# Nanobody mutations against a KTSC domain-containing protein

This site on a KTSC domain-containing protein from Pseudomonadota posed a mixed chemical problem. Aromatic rings, strand backbone and long charged side chains shared one surface, so a binder had to meet nonpolar groups while also accommodating polar ones that water would otherwise solvate. The binder was a 118-residue nanobody (VHH). All structures and binding effects described here came from computational prediction, and none was measured in a laboratory.

Target sequence: MTVNIAMEAVNSSQIHSIGHDAATNTLAIRFKQRGEPAALYHYQNVTADDFAAFKGAESIGSHFGRCFKADTERFPFQRINEEKTEE

Starting nanobody sequence: QVQLVETGGGLVQPGGSLKLSCAASGSISSNYDVGWYRQAPGKQRELVATMAFFGSTLSEDSVKGRFTISRDNAKNTVYLQMNSLKPEDTAVYYCNAESITRPGRQYWGQGTQVTVSS

Predicted complex (target, then binder):
Amino acid sequence: MTVNIAMEAVNSSQIHSIGHDAATNTLAIRFKQRGEPAALYHYQNVTADDFAAFKGAESIGSHFGRCFKADTERFPFQRINEEKTEE
Amino acid sequence: QVQLVETGGGLVQPGGSLKLSCAASGSISSNYDVGWYRQAPGKQRELVATMAFFGSTLSEDSVKGRFTISRDNAKNTVYLQMNSLKPEDTAVYYCNAESITRPGRQYWGQGTQVTVSS
Repeated sequence: MTVNIAMEAVNSSQIHSIGHDAATNTLAIRFKQRGEPAALYHYQNVTADDFAAFKGAESIGSHFGRCFKADTERFPFQRINEEKTEE
Repeated sequence: QVQLVETGGGLVQPGGSLKLSCAASGSISSNYDVGWYRQAPGKQRELVATMAFFGSTLSEDSVKGRFTISRDNAKNTVYLQMNSLKPEDTAVYYCNAESITRPGRQYWGQGTQVTVSS
């Protein structure tokens, strides 16, 4: 089940924007490639406290690597399919 | 555009091991999520394991602890190490690469047969 999550831009070489849905404990991360927004991922089991720590981190990219990237059993992830609709 | 070729399938006894390889015609390291899927006769294709472009992996519950996805970026090759094989693992195994910058752009190999039979 896909939820729409409002995104906030961040200052990071790897991450374009992040968002959180407290009702579903879902973290959204949009990554960068070559300075441009790229793939969107959702992480589960991310509480509001977890998100606040991430958003407030000295380095967003470093926090992602140490916390969410490192512990996929606690924070399962999913690539989000962003199909274009032109008709 | 990317072409994918799977090798390493075959007939193996229960409890045995196989290592599948997926050779890509172009660079897939930082531009693609990669994965392995399988399809048994009469069933829908199902996810086995994926590796995101940033390196994290995800595996189907029925293969956790037995199957390991990896990749060698210098060789443009993705691997699936399959241990403790069971008859229910019998299927055609497919390699997949999905672009991280072009939504919906995916490439599939032709598949390699894995048969686990006593």

Numbering is sequential along each chain and follows no antibody scheme. In the starting model, the binder's CDR2 loop lay against the target's Phe31, Tyr41, Phe64 and Phe77, while CDR1 and CDR3 between them reached its Gln33, Ala39, Tyr41 and Arg79. Each variant was made from, and compared with, the best design at that point, called the parent sequence.

## S56T and P103D

Against the parent sequence, S56T with P103D was predicted to tie on binding. In CDR2, Thr56 kept serine's contact with target Phe77 and added a hydrogen bond to the backbone of target Lys69. In CDR3, Pro103 had only grazed target Glu82, and Asp103 found no lasting partner.

Elsewhere, binder Arg102 gained contacts, including a salt bridge to target Glu82, but approached the like-charged target Arg30. Binder Ser30 and Thr101 let go of target Gln33. These gains and losses may have cancelled, and neither mutation was kept.

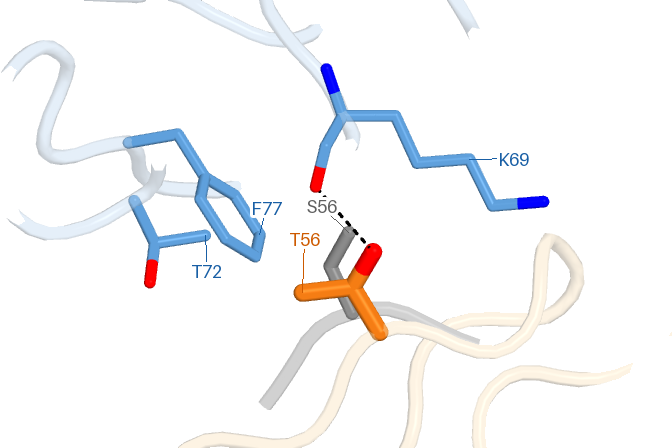
S56T beside target Lys69, Thr72 and Phe77, with the old side chain in gray, the new one in orange and target residues in blue. Each close-up shows one of several predicted models, with close polar atoms joined by dashes; some don't hold up in repeat predictions, and the text doesn't count them.

## N31L

With N31L, the binder's predicted hold on the target became tighter. Asn31 in CDR1 had hydrogen-bonded to target Gln33, whereas leucine, similar in size but nonpolar, rested against it. Binder Ser30 and Thr101 again lost their Gln33 contacts, and binder Arg102 settled against target Ala38 and Arg30, despite sharing the latter's charge. The added packing may have outweighed the lost hydrogen bonds. This variant became the parent sequence.

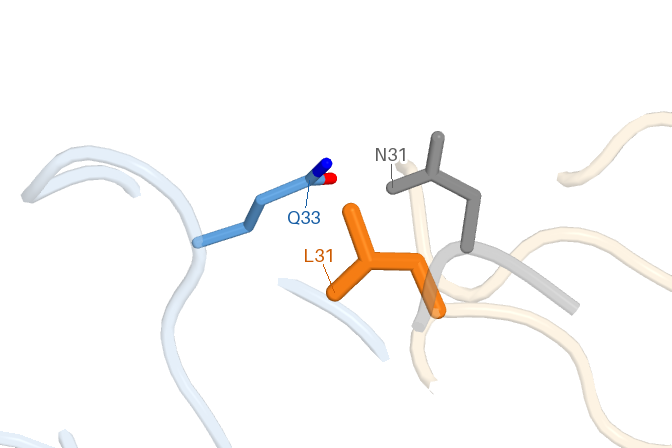
N31L beside target Gln33.

## F53D and G104L

F53D with G104L was expected to weaken binding greatly. Binder Phe53 had lain against target Phe31 and Tyr41, while binder Gly104 had only brushed target Arg79 and Glu83. The variant could not be placed reliably on the target, so its contacts were unknown. A carboxylate is costly to bury against aromatic rings, which made Asp53 a plausible cause, although the two mutations were not separated. Both were discarded.

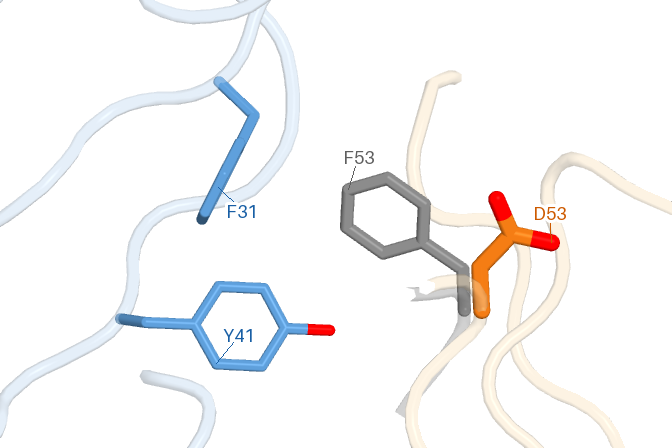
F53D laid onto the earlier design's pose, with target Phe31 and Tyr41.

## S99D and T101R

Following S99D and T101R, the binder was predicted to bind far more weakly. Ser99 in CDR3 had made a backbone hydrogen bond to target Arg79, and nearby Thr101 had lightly touched target Gln33 and Arg79. No dependable bound structure emerged for the variant. Two new charges may have disturbed this stretch of the loop, but neither could be blamed alone. The parent sequence was retained.

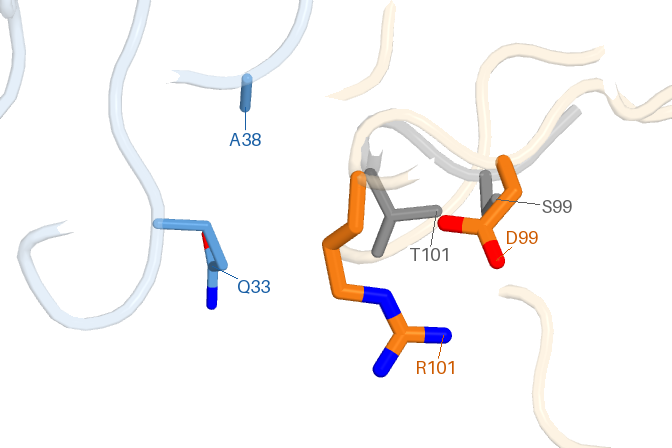
S99D and T101R with target Gln33 and Ala38.

## E98M and P103Y

The variant carrying E98M and P103Y was classed as affinity-enhancing in the prediction. Binder Glu98 had packed against target Arg79 and formed a salt bridge with it. Met98 gave up the charge pairing, kept the packing and also reached target Asn81. Binder Pro103 had no stable contact in this parent, whereas Tyr103 lay along the target's Glu82, Glu83 and Lys84.

Long charged residues have hydrocarbon stems, which probably offered a useful surface to methionine and the tyrosine ring. Binder Thr101 also gained a backbone hydrogen bond to target Arg79, while binder Ile100 lost its packing against target Ala39. Both mutations were carried forward.

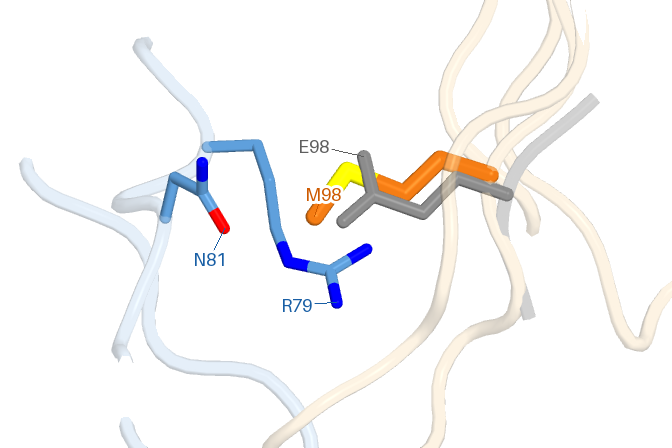
E98M with target Arg79 and Asn81.

## L31N and S99T

Against the parent sequence, L31N with S99T won on predicted binding. Binder Leu31 by now only skimmed target Gln33, as did the restored asparagine. Binder Thr99 made the same backbone hydrogen bond to target Arg79 as serine had, so the contacts did not explain the gain. Threonine's branched side chain may have favored an extended backbone, but S99T was never tested alone. Both mutations entered the parent sequence.

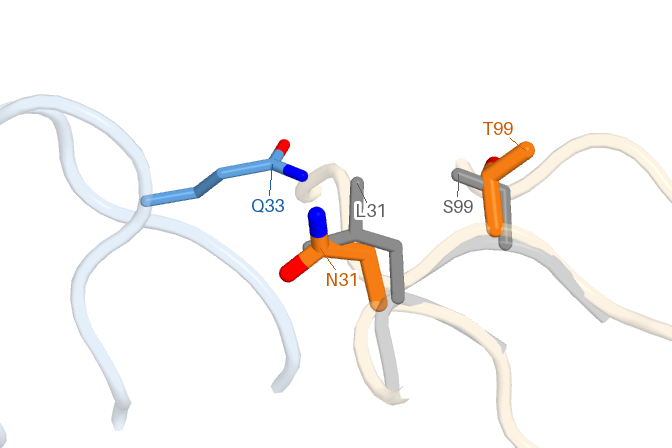
S99T and L31N, with target Gln33.

## Y103T

Y103T loosened the binder's modelled hold on the target. Binder Tyr103 had spanned target Glu82, Glu83 and Lys84, and the smaller threonine reached only Lys84. This single mutation suggested that the ring's broad coverage of the target loop was useful in its own right. Tyr103 stayed.

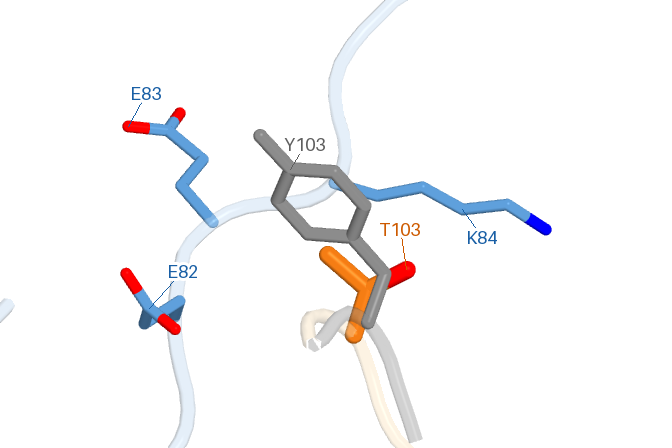
Y103T with target Glu82, Glu83 and Lys84.

## L58A

L58A was expected to improve binding. Leu58 in CDR2 had packed against target Phe77, and alanine still did so, although binder Thr50 lost its contact with that ring. No new interaction accounted for the improvement. One possibility was that a methyl group fitted beside Phe77 with less crowding than leucine's larger side chain. The mutation was carried forward.

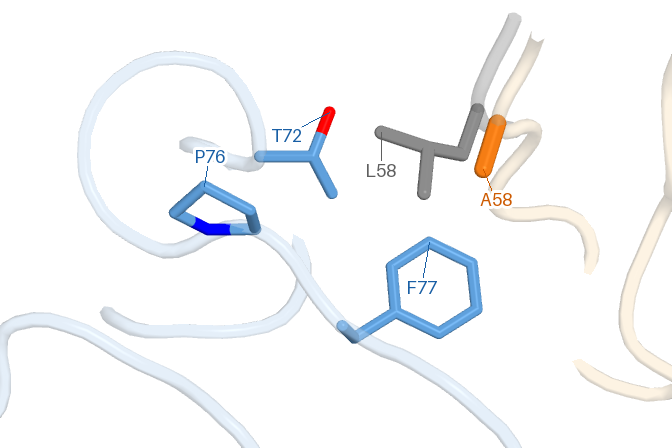
L58A with target Thr72, Pro76 and Phe77.

## I100W

Following I100W, the binder was predicted to bind much more weakly. Ile100 in CDR3 had rested against target Gln33 and shared a backbone-to-backbone hydrogen bond with target Ala39. Tryptophan kept both interactions, added packing against target Phe31, Ala39 and Tyr41, and hydrogen-bonded to Tyr41. Binder Met98 also regained a contact with target Asn81.

However, binder Phe53 lost its contacts with target Phe31 and Tyr41. The bulky indole appeared to compete for the same surface, and its new interactions apparently could not compensate for displacing Phe53. The mutation was dropped.

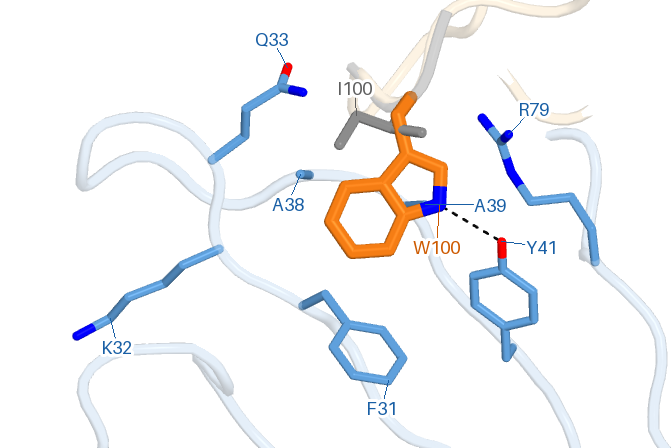
I100W with target Phe31, Lys32, Gln33, Ala38, Ala39, Tyr41 and Arg79.

## F53K

The prediction classed F53K as strongly affinity-reducing. The binder lost the ring that had met target Phe31 and Tyr41, and the model gave no trustworthy placement for the variant. Lysine can interact with aromatic faces, but its flexible, charged chain was probably a poor substitute for a flat nonpolar surface here. Phe53 was retained.

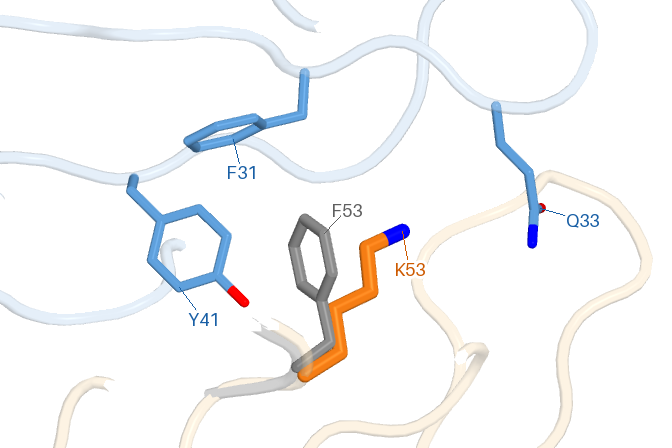
F53K laid onto the earlier design's pose, with target Phe31, Gln33 and Tyr41.

## F54Y

Against the parent sequence, F54Y roughly tied on computed binding. Like phenylalanine, binder Tyr54 nestled among target Phe31, Tyr41, Phe64 and Lys69 and made a backbone hydrogen bond to Lys69. It added a hydrogen bond to target Tyr43, which may only have repaid the cost of removing the hydroxyl from water. The parent sequence kept Phe54.

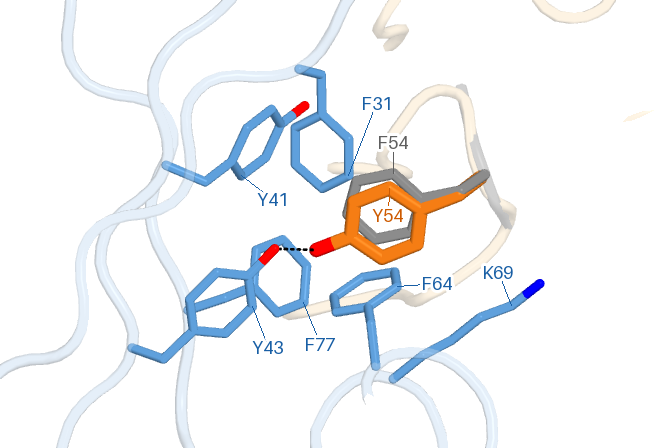
F54Y with target Phe31, Tyr41, Tyr43, Phe64, Lys69 and Phe77.

## F53V

With F53V, the binder's predicted hold became far looser. Val53 lacked phenylalanine's packing against target Phe31 and Tyr41 and instead made a backbone hydrogen bond to target Lys69. Its neighbor, binder Phe54, lost its own bond to Lys69 and its packing against target Phe64 and Lys69, while gaining a backbone hydrogen bond to target Tyr43. The pattern suggested that CDR2 had slipped along the surface without the ring at position 53. The variant was set aside.

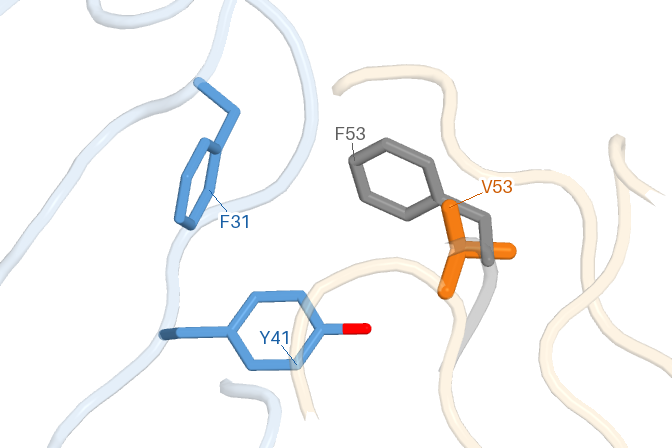
F53V with target Phe31 and Tyr41.

## F53I

F53I was expected to weaken binding sharply. Where binder Phe53 had met target Phe31 and Tyr41, isoleucine made no persistent target contact. Together with the valine and lysine results, this implied that the position needed the reach and flat shape of a ring, and that hydrophobicity alone was insufficient. The parent sequence was unchanged.

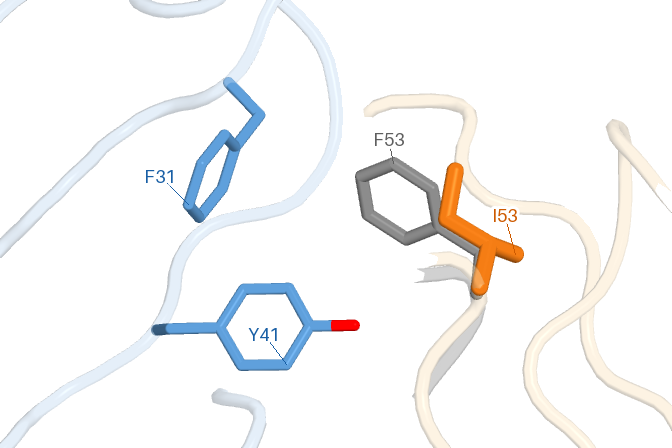
F53I with target Phe31 and Tyr41.

## M98E and T101R

Following M98E and T101R, the binder bound more weakly in the model. Binder Glu98 kept methionine's packing against target Arg79 and restored the salt bridge, while binder Arg101 preserved threonine's backbone hydrogen bond to the same residue. The contacts therefore did not explain the loss. The cost of desolvating glutamate, or of adding a positive charge near Arg79, could have contributed. Neither mutation was kept.

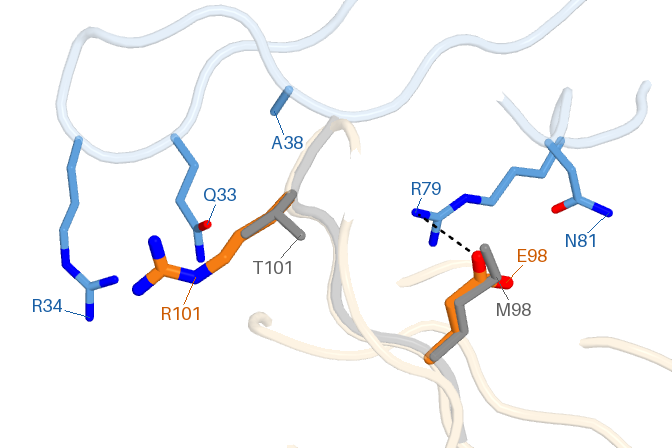
M98E and T101R with target Gln33, Arg34, Ala38, Arg79 and Asn81.

## D33P and I100Q

The D33P and I100Q variant was computed to be strongly affinity-reducing. Asp33 in CDR1 had hydrogen-bonded to target Tyr41 and formed a salt bridge with target Arg79, and binder Ile100 had engaged target Gln33 and Ala39. The variant's position on the target was too uncertain to assign contacts. Proline could supply neither of aspartate's polar interactions and would constrain the backbone, but the glutamine may also have played a part. Both were discarded.

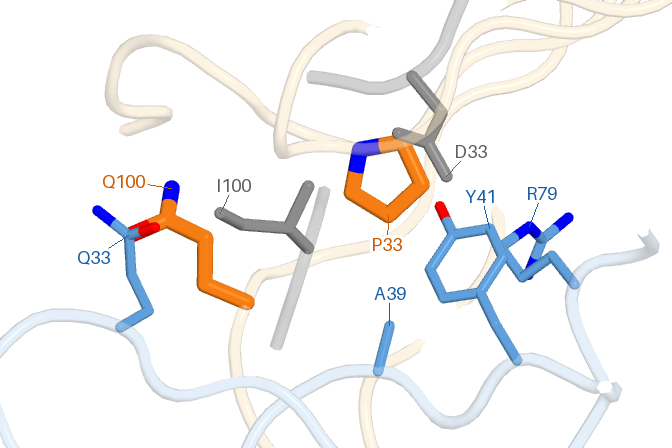
D33P and I100Q with target Gln33, Ala39, Tyr41 and Arg79.

## I100Q and G104Q

Against the parent sequence, I100Q with G104Q lost on predicted binding. Binder Gln100 kept the backbone pairing with target Ala39 but lost isoleucine's packing against target Gln33. Binder Gly104 had only grazed target Arg79, whereas Gln104 lay against target Asn81 and hydrogen-bonded to the backbone of target Glu82. These additions may have been outweighed by the loss of nonpolar packing at position 100 or of glycine's backbone freedom. The parent sequence was retained.

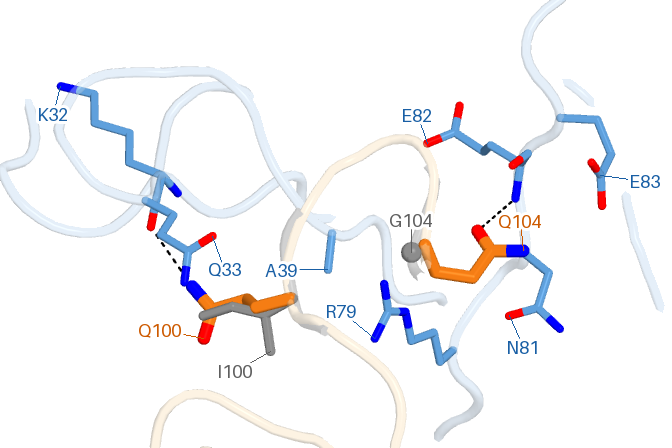
I100Q and G104Q with target Lys32, Gln33, Ala39, Arg79, Asn81, Glu82 and Glu83.

## Final design

The best design was the one produced by L58A. It differed from the start by L58A, E98M, S99T and P103Y, since binder position 31 had returned to asparagine. Its predicted binding was far better than that of the starting nanobody, and its interface was modelled with confidence.

Final sequence: QVQLVETGGGLVQPGGSLKLSCAASGSISSNYDVGWYRQAPGKQRELVATMAFFGSTASEDSVKGRFTISRDNAKNTVYLQMNSLKPEDTAVYYCNAMTITRYGRQYWGQGTQVTVSS

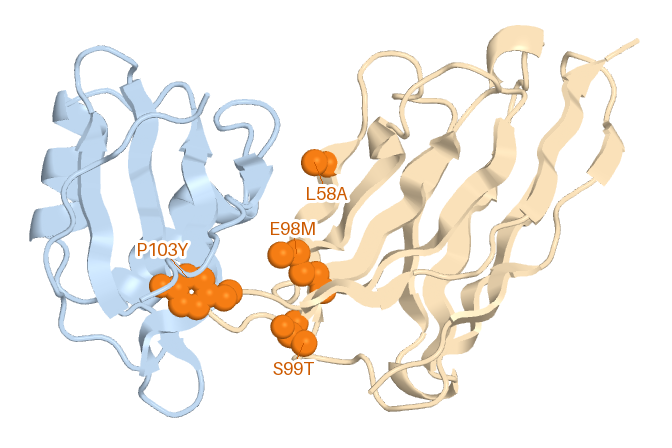
The whole final complex, with the target in pale blue, the binder in pale orange and side chains that differ from the start as orange spheres.

## What this target wanted from a binder

The predictions favored adjacent aromatic rings in CDR2 against the target's Phe31 and Tyr41. Every variant that replaced binder Phe53 fared far worse, whether the substitute was charged or aliphatic, while position 54 accepted phenylalanine or tyrosine. Small binder residues at 52, 56 and 58 lined target Phe77, with alanine preferred to leucine at 58.

Around target Arg79, the favored arrangement combined a salt bridge from binder Asp33, packing from Met98 and backbone hydrogen bonds from Thr99 and Thr101, although none of these positions was varied alone. Further along CDR3, the models favored a medium-sized nonpolar residue at 100, with its backbone paired to target Ala39, and a broad ring at 103 across target Glu82 to Lys84.

The predictions argued against removing the binder's Phe53 ring, crowding it from position 100, or putting charges at 99 and 101 together. An extra hydrogen bond or salt bridge did not reliably improve predicted binding, and every improvement left the aromatic pair in CDR2 intact.